The starting design was an antibody Fv that sat over a loop of ClpS, the ATP-dependent Clp protease adapter protein from Rhizobiaceae, with its heavy chain making most of the contacts. Structures and changes in binding were all computed, and none was measured.

Target: MANDTTLKPTTKPKLERPKLYKVMLLNDDYTPREFVIMVLKAVFRMSEEAGYRVMMTAHKMGTSVVMVAAKDIAETKAQEAVDLAKAADFPLMFITEPEE

Starting design: VH: EVQLQQSGAELVKPGASVKLSCKASGYNFSSRHMHWVKQRPGRGLEWIGRIYPYNGDTKYNLKFKSKATLTVDKPSSTAYMQLSSLTSEDSAVYYCARLLNQFPRVFAYWGQGTTLTVSS VL: QAVVTQESALTTSPGETVTLTCRSSTGAITTSSYVNWVQEKPRHLFTGLIGGDFSRVPGVPARFSGSLIGNKAALTITGAQTEDEAIYFCALLTVRITVFGGGTKLTVL

Structure prediction before any mutation:
Amino acid sequence: MANDTTLKPTTKPKLERPKLYKVMLLNDDYTPREFVIMVLKAVFRMSEEAGYRVMMTAHKMGTSVVMVAAKDIAETKAQEAVDLAKAADFPLMFITEPEE
Amino acid sequence: EVQLQQSGAELVKPGASVKLSCKASGYNFSSRHMHWVKQRPGRGLEWIGRIYPYNGDTKYNLKFKSKATLTVDKPSSTAYMQLSSLTSEDSAVYYCARLLNQFPRVFAYWGQGTTLTVSS
Amino acid sequence: QAVVTQESALTTSPGETVTLTCRSSTGAITTSSYVNWVQEKPRHLFTGLIGGDFSRVPGVPARFSGSLIGNKAALTITGAQTEDEAIYFCALLTVRITVFGGGTKLTVL
């Protein structure tokens, strides 16, 4: 008995999707609010209102999720943000963690 | 409420090392820098350095870079400062301290201090 | 390296206004210097007073205020109280520089 898959099956290949990663903003006591919001807008394309909420979440909780993306995108965006902070001599830190 | 509880007084001989501790409570220990400050009578306060417990990143006053080593133990919410090659100049009261936040940026939380006496 | 200089001692009376100053060897103190003020009372009791944005730590009496005067930072106590007798430290708190001044002993007679 042959498998009949010659007709246009609608089966999607069962691909394991790339593991997603969170980019996390870490709280710090040195970086001005305006700079944090500027980075969130410039690198992560946030509105000013969304940036403020993310910043305040990090302030209250210690960390805040900024975005979720494939590993290479998450790491690239986190590094762009960290590089902007280094250029301005601030200890502002973004890290990546797997999304569970 | 934020509390910083430091270890008890130490009496040590010159040339030894000592490890002072600062146990934090009432906040997310990993998310805030811990600072260390030295006070000798009549000499005011000297900033020793800071550590960010989340990743262990440190920054030292150049004067103390070869004297002090800052570490943390995150599970116990405890910061440590090891002082090496002790001399009488290291006799002082040592504080851990934390900033309130960035607004206002001020040393608002202080441990009670640990008196270190280096005596031959 | 930066040296932060304060008056070594000042004397005032209850009800008087007194101003303590803080100067940096590296140049004018500005809002980018993030000067903060702390009070030390006997038995090593440290209290944060004023942050670099001149806001008061919650619970600090309104008689304490921070400002810039010329090239210096200033802590003003408007209507000094006898319990204000203490040692007052300023500190620079930038990401690069954390330096305390020598402290000002304020006597209230």
């Amino acid at each position: 008995m042959a498998n009949d898959t010659t007709l246009k099956p609608t089966t999607k290949p069962k691909l394991e999707r790339p593991k997603l990663y969170k980019v996390m903003l870490l709280n710090d006591d040195y970086t001005p609010r305006e700079f944090v919001i500027m980075v969130l807008k410039a690198v992560f394309r946030m509105s000013e209102e969304a940036g403020y909420r993310v910043m305040m979440t990090a302030h209250k909780m210690g960390t805040s999720v900024v975005m979720v993306a494939a590993k290479d995108i998450a790491e690239t965006k986190a590094q762009e943000a960290v590089d902007l902070a280094k250029a301005a001599d601030f200890p502002l830190m973004f890290i990546t963690e797997p999304e569970e | 409420e934020v509390q910083l509880q430091q270890s008890g007084a130490e009496l040590v001989k010159p040339g030894a090392s000592v490890k002072l501790s600062c146990k934090a409570s009432g906040y997310n220990f990993s998310s805030r820098h811990m600072h260390w400050v030295k006070q000798r009578p009549g000499r005011g306060l000297e900033w020793i350095g800071r550590i960010y417990p989340y990743n262990g990143d440190t920054k030292y006053n150049l004067k103390f870079k070869s004297k002090a080593t800052l570490t943390v133990d995150k599970p116990s919410s405890t910061a440590y400062m090891q002082l090496s090659s002790l001399t009488s100049e290291d006799s002082a009261v040592y504080y851990c301290a934390r900033l309130l936040n960035q607004f206002p940026r001020v040393f608002a939380y202080w441990g009670q201090g640990t008196t270190l006496t280096v005596s031959s | 390296q930066a040296v932060v200089t304060q008056e070594s001692a000042l004397t005032t009376s209850p009800g008087e206004t007194v101003t303590l100053t803080c100067r940096s060897s590296t140049g004018a103190i500005t809002t980018s210097s993030y000067v903060n003020w702390v009070q030390e009372k006997p038995r090593h009791l440290f209290t944060g007073l004023i942050g670099g944005d001149f806001s008061r730590v919650p619970g600090v009496p309104a008689r304490f205020s921070g400002s810039l005067i010329g090239n210096k930072a200033a802590l003003t106590i408007t209507g000094a109280q006898t319990e204000d007798e203490a040692i007052y430290f300023c500190a620079l708190l930038t990401v690069r520089i954390t330096v305390f001044g020598g402290g000002t002993k304020l006597t209230v007679l």

Numbering is sequential along each chain; H: and L: mark the heavy and light chains, and target residues have no prefix. H:R32 formed a salt bridge with D29, H:R50 and H:R105 lay against Y30, and H:Q102 hydrogen-bonded to the backbone of T31 and R33. On the flanks, H:Y52 and H:Y54 covered L26, H:N101 met H59, and L:R96 paired with D89.

## Variant 1: CDR-H3

H:Q102G with H:F103Q came out behind the starting design in the prediction. The variant could not be placed reliably on the target. Glycine removed the side chain that had rested on D29 and P32 and probably loosened the loop, though losing the neighboring phenylalanine may also have mattered.

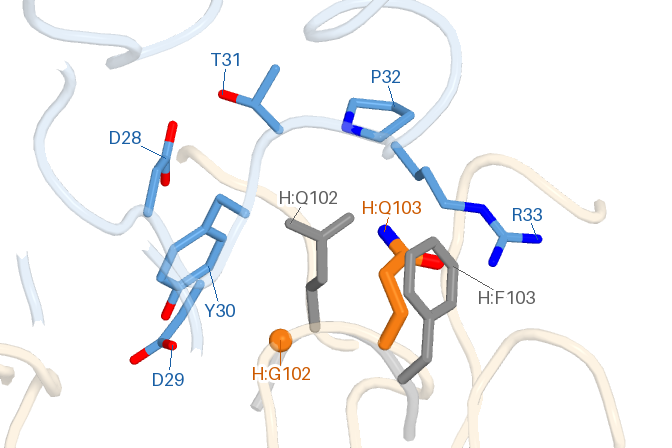
H:Q102G and H:F103Q near target residues D28 to R33, with old side chains gray, new ones orange and the target's residues blue. Only one of the repeated predictions is pictured each time, with dashes for its possible hydrogen bonds; the text follows the consensus of the predictions, so the two can differ.

## Variant 2: CDR-H1 and CDR-H2

H:S31D and H:Y52N together were computed to be strongly unfavorable, and the binding mode became uncertain. Both original residues had hydrogen-bonded to N27, with the serine against G62 and the tyrosine against L26. Trading an aromatic ring for a small amide while adding a charge plausibly suited this uncharged patch poorly.

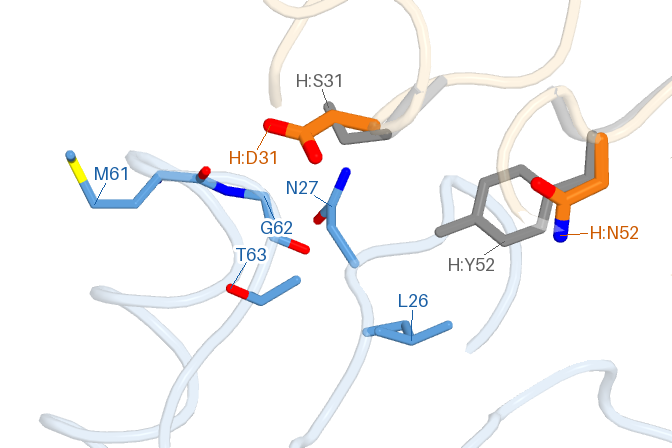
H:Y52N and H:S31D, laid onto the earlier design's pose, beside L26, N27 and G62.

## Variant 3: CDR-H1 and CDR-H3

The combination of H:S31F, H:Q102R and H:F107L was predicted to be harmless but no real help. The new phenylalanine spanned L26, G62 and T63, but the hydrogen bond to N27 was gone, and the arginine kept only the bond to T31. H:L107, like its predecessor, stayed clear of the target, and the light chain lost some contact with D89. Gains and losses apparently canceled, and the starting design stayed in place.

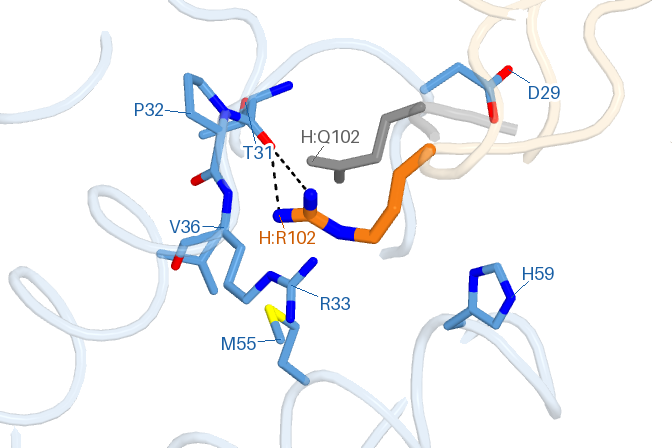
H:Q102R with target residues D29, T31, P32 and R33.

## Variant 4: CDR-H1, CDR-H3 and CDR-L3

A variant carrying H:S31H, H:L99I and L:L93F underperformed in silico. The original residues had touched G62, D29 and, faintly, Y30, respectively. With no dependable model of the new complex, the contacts could not say which mutation was responsible.

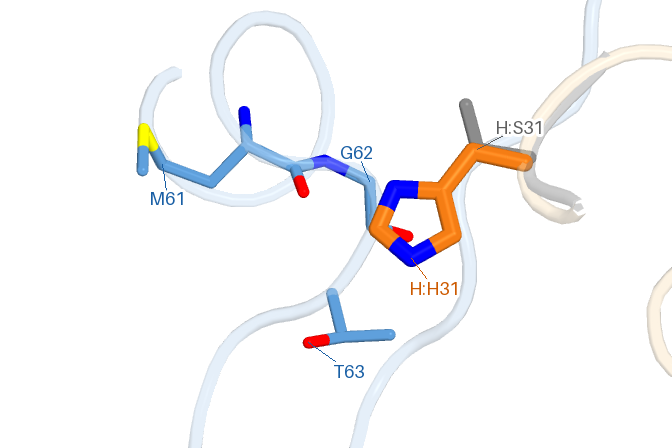
H:S31H, laid onto the earlier design's pose, near M61, G62 and T63.

## Variant 5: CDR-H2 and CDR-H3

H:Y54H plus H:F103W was expected to hurt badly, and no convincing pose emerged. H:Y54 had covered L26 and I95 and hydrogen-bonded to E97, which the shorter, more polar histidine may have been unable to match. H:F103 had made no lasting contact, but a bulkier ring there could also have disturbed the loop.

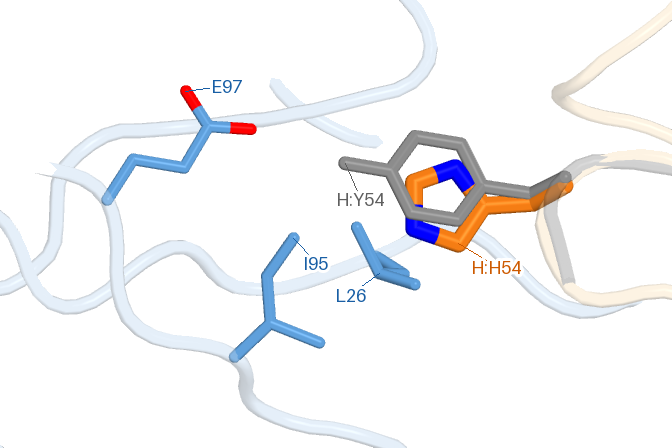
H:Y54H, laid onto the earlier design's pose, with L26, I95 and E97.

## Variant 6: CDR-H1 and CDR-H3

H:S31F, H:N101D and H:Q102R together outperformed the starting design in silico and were carried forward. H:F31 again covered L26, G62 and T63, this time keeping the backbone bond to N27. H:R102 lay along D28, D29 and T31 and bonded to the backbone of D28 and T31, a sensible place for a positive charge. H:D101 added a hydrogen bond to H59, despite sitting close to the like-charged D29.

Variant 3 had differed only in carrying H:F107L instead of H:N101D, so either the aspartate or the retained H:F107 presumably tipped the balance.

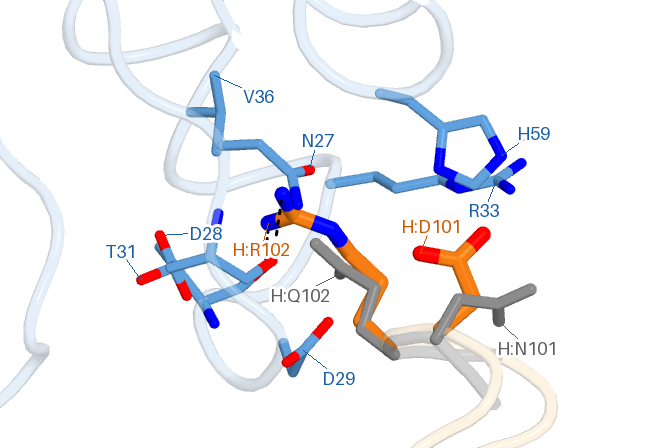
H:Q102R and H:N101D among D28, D29, T31 and H59.

## Variant 7: CDR-H1

On its own, H:N28D fell far behind the best design so far in the prediction, leaving the pose in doubt. The asparagine had only grazed M61, too little to explain so large an effect. It had bonded to that residue's backbone in the starting design, however, and aspartate may have failed because it cannot donate such a hydrogen bond.

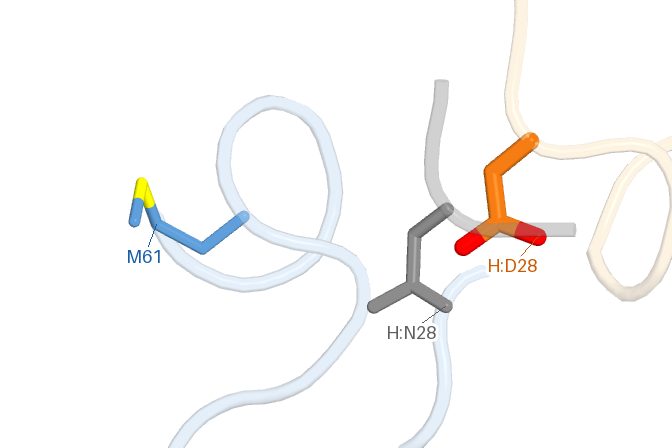
H:N28D next to target residue M61.

## Variant 8: CDR-H2, CDR-H3 and CDR-L3

Introducing H:Y54W, H:R105F and L:R96Y was predicted to be very harmful, and the Fv no longer had a well-defined position. H:R105 had bonded to the backbone of D29 and Y30, which a phenylalanine side chain cannot do, and tyrosine could not replace the salt bridge from L:R96 to D89. Tryptophan also added bulk over L26 and I95. Any of these could have contributed.

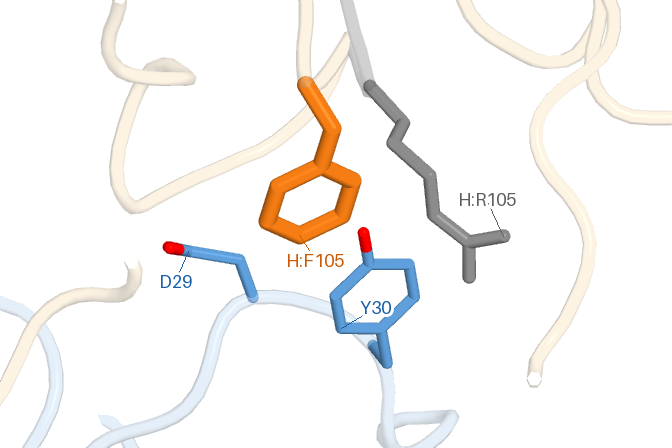
H:R105F, laid onto the earlier design's pose, beside D29 and Y30.

## Variant 9: CDR-H1

Pairing H:N28D with H:S30N was also computed to be highly unfavorable, again without a trustworthy pose. H:S30 had not engaged the target. Since the aspartate near M61 had produced a similar result alone, it was the likely cause.

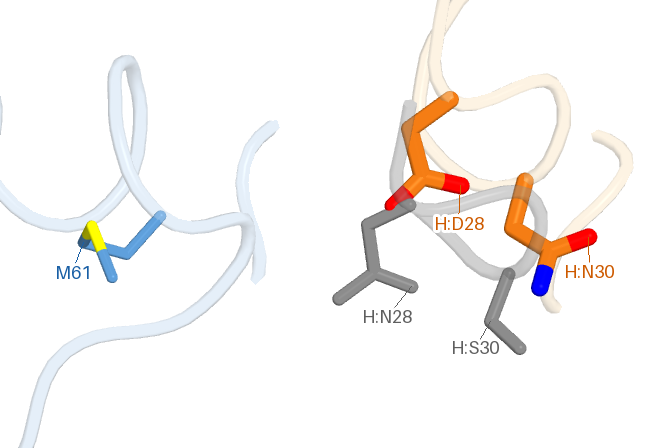
H:N28D and H:S30N near M61.

## Variant 10: CDR-H1

The single mutation H:F31Q was expected to hurt. Glutamine left L26 and T63 and only brushed N27, D28, D29 and G62. Its neighbors shifted too: H:R32 lost its salt bridge to D29 and its bond to H59, while H:H33 traded Y30 for new contacts with D29 and P91. The ring seemed both to cover a patch and to hold CDR-H1 in register.

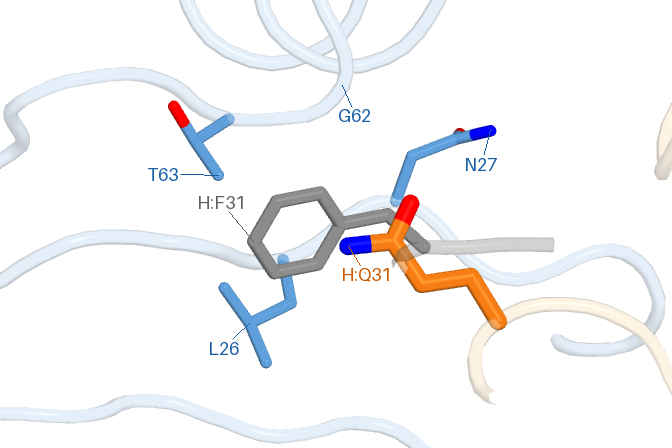
H:F31Q with L26, N27, G62 and T63.

## Variant 11: CDR-H3 and CDR-L3

With H:L99I, L:L93F and L:T94D, the design came out behind in the prediction. Isoleucine kept the contact with D29 but no longer reached Y30, and L:V95 lost Y30 as well. Both mutated light-chain positions remained at the fringe of that ring. A looser fit around Y30 was a plausible cause, though no single mutation could be blamed.

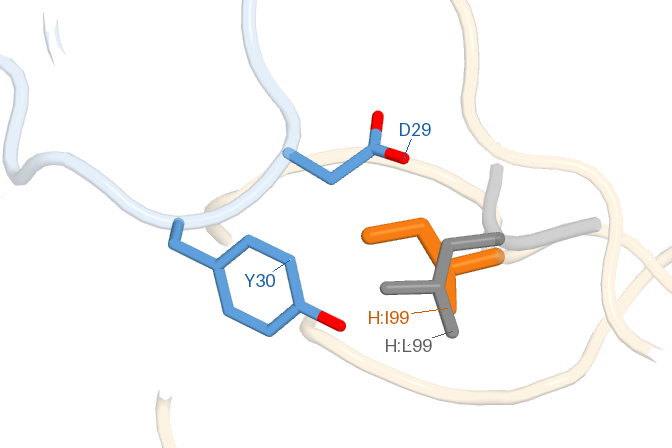
H:L99I beside D29 and Y30.

## Variant 12: CDR-H3

H:L99Q with H:R102V underperformed by a wide margin in silico and gave no settled complex. Valine had neither the reach nor the hydrogen-bond donors that arginine had offered to D28 and T31. Glutamine, meanwhile, put a polar group where leucine had fitted against D29 and Y30.

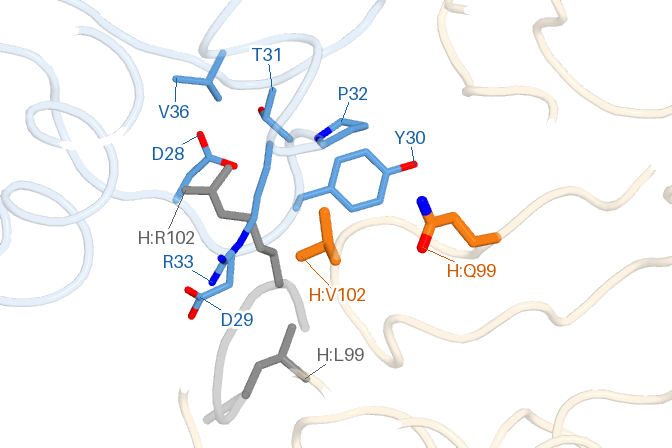
H:R102V and H:L99Q along target residues D28 to R33.

## Variant 13: CDR-H3

H:L99R alone was predicted to be severely harmful, and its placement was unreliable. A positive charge beside D29 might look attractive, but leucine had been nestled against both D29 and Y30. Together with the isoleucine and glutamine variants, this suggested a space suited to leucine's particular shape and nonpolar character.

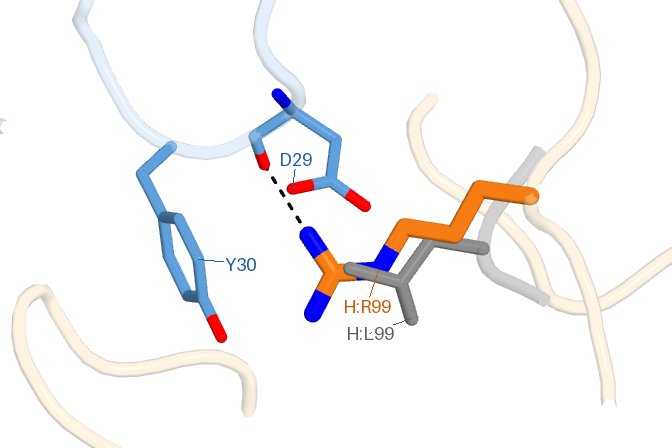
H:L99R with D29 and Y30.

## Variant 14: CDR-H1 and CDR-L3

H:S30N together with L:L93I was computed to be favorable, and this became the best design so far. The contacts did not explain why. H:N30 stayed off the target and L:I93 only skimmed Y30, much as before, while H:L99 lost its contact with Y30 and H:R105 its bond to D29.

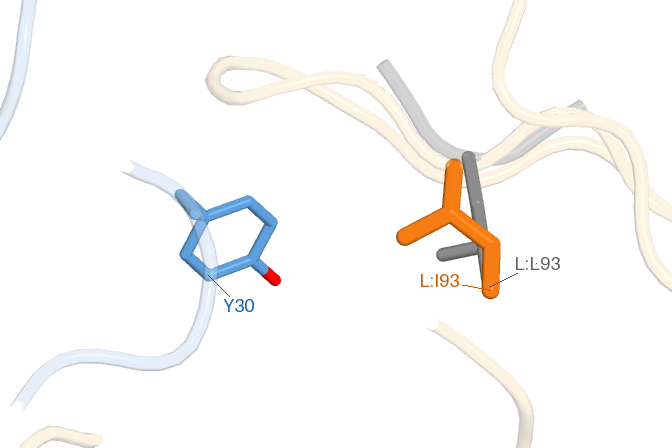
L:L93I near Y30.

## Variant 15: CDR-L2 and CDR-L3

The light-chain pair L:F54N and L:I97T came out ahead in the prediction and was kept. Neither position made a persistent target contact before or after. Yet H:R102 gained contact with D28, T31 and R33, while H:F103 left P32, so the mutations may have acted indirectly on how CDR-H3 sat.

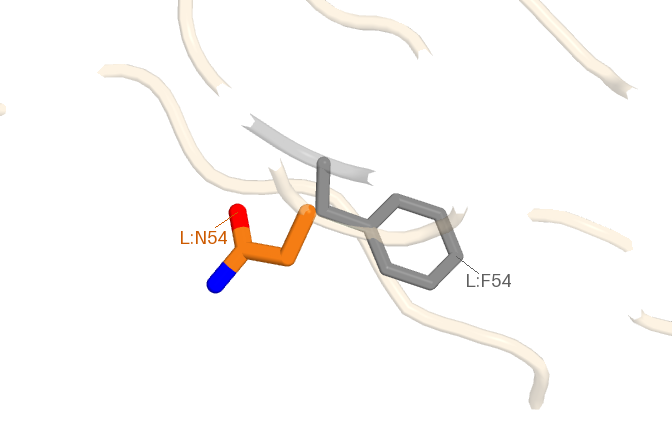
L:F54N, with no target residue close enough to be drawn.

## Variant 16: CDR-H3

H:P104I was expected to help greatly, and it was retained. Like the proline, the isoleucine made no regular contact with the target. Its neighbor H:F103, however, now lay against the helical residues M55, M56 and H59, while H:R102 let go of R33. Removing proline's backbone constraint probably allowed the phenyl ring to reach the methionines, good partners for an aromatic side chain.

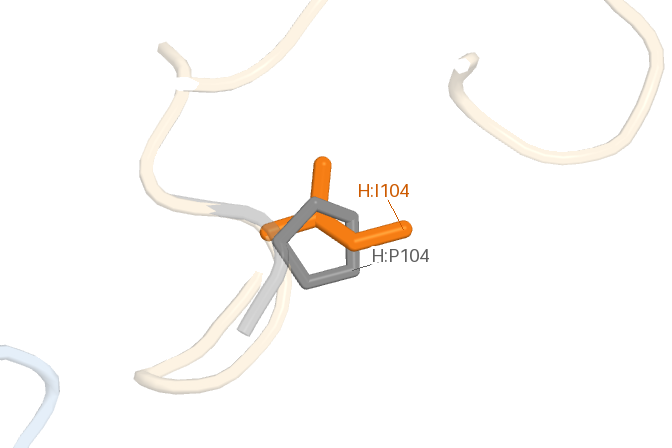
H:P104I, with no target residue near enough to be shown.

## What the predictions favor

Variant 16 was the best design overall, far ahead of the start in predicted binding and with a confidently modelled interface. It carried H:S30N, H:S31F, H:N101D, H:Q102R, H:P104I, L:F54N, L:L93I and L:I97T.

Final design: VH: EVQLQQSGAELVKPGASVKLSCKASGYNFNFRHMHWVKQRPGRGLEWIGRIYPYNGDTKYNLKFKSKATLTVDKPSSTAYMQLSSLTSEDSAVYYCARLLDRFIRVFAYWGQGTTLTVSS VL: QAVVTQESALTTSPGETVTLTCRSSTGAITTSSYVNWVQEKPRHLFTGLIGGDNSRVPGVPARFSGSLIGNKAALTITGAQTEDEAIYFCALITVRTTVFGGGTKLTVL

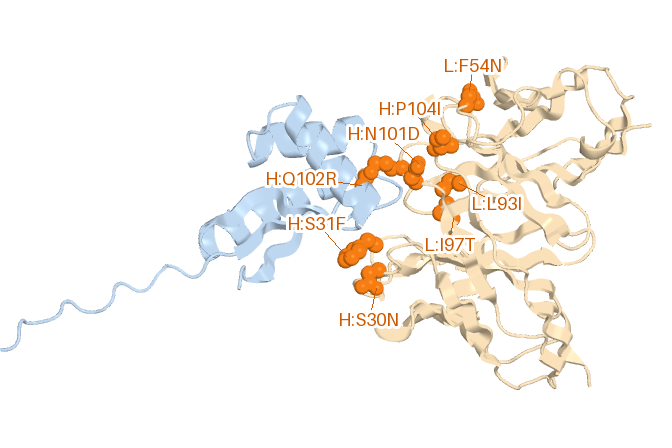
The whole final complex, with the target pale blue, the binder pale orange and side chains that differ from the start as orange spheres.

The predictions favored a binder that gripped the loop from N27 to T31 with hydrogen bonds and positive charge. In the final model, H:R102 paired with D28 and H:R32 with D29, while H:R50 and H:R105 held Y30 and H:L99 fitted against D29 and Y30. H:D101 met H59, and L:R96 added a salt bridge to D89. Aromatic rings suited the flanks: H:F31 over L26, G62 and T63, H:Y54 over L26 and I95, and H:F103 on M55 and M56, apparently helped by isoleucine in place of proline at H:104.

The clearest things to avoid, each computed to be unfavorable alone, were aspartate at H:28, glutamine in place of H:F31 and arginine at H:99. Variants that replaced H:Y52, H:Y54, H:R105 or L:R96, or put a small side chain at H:102, also fared poorly in the predictions, although always alongside other mutations.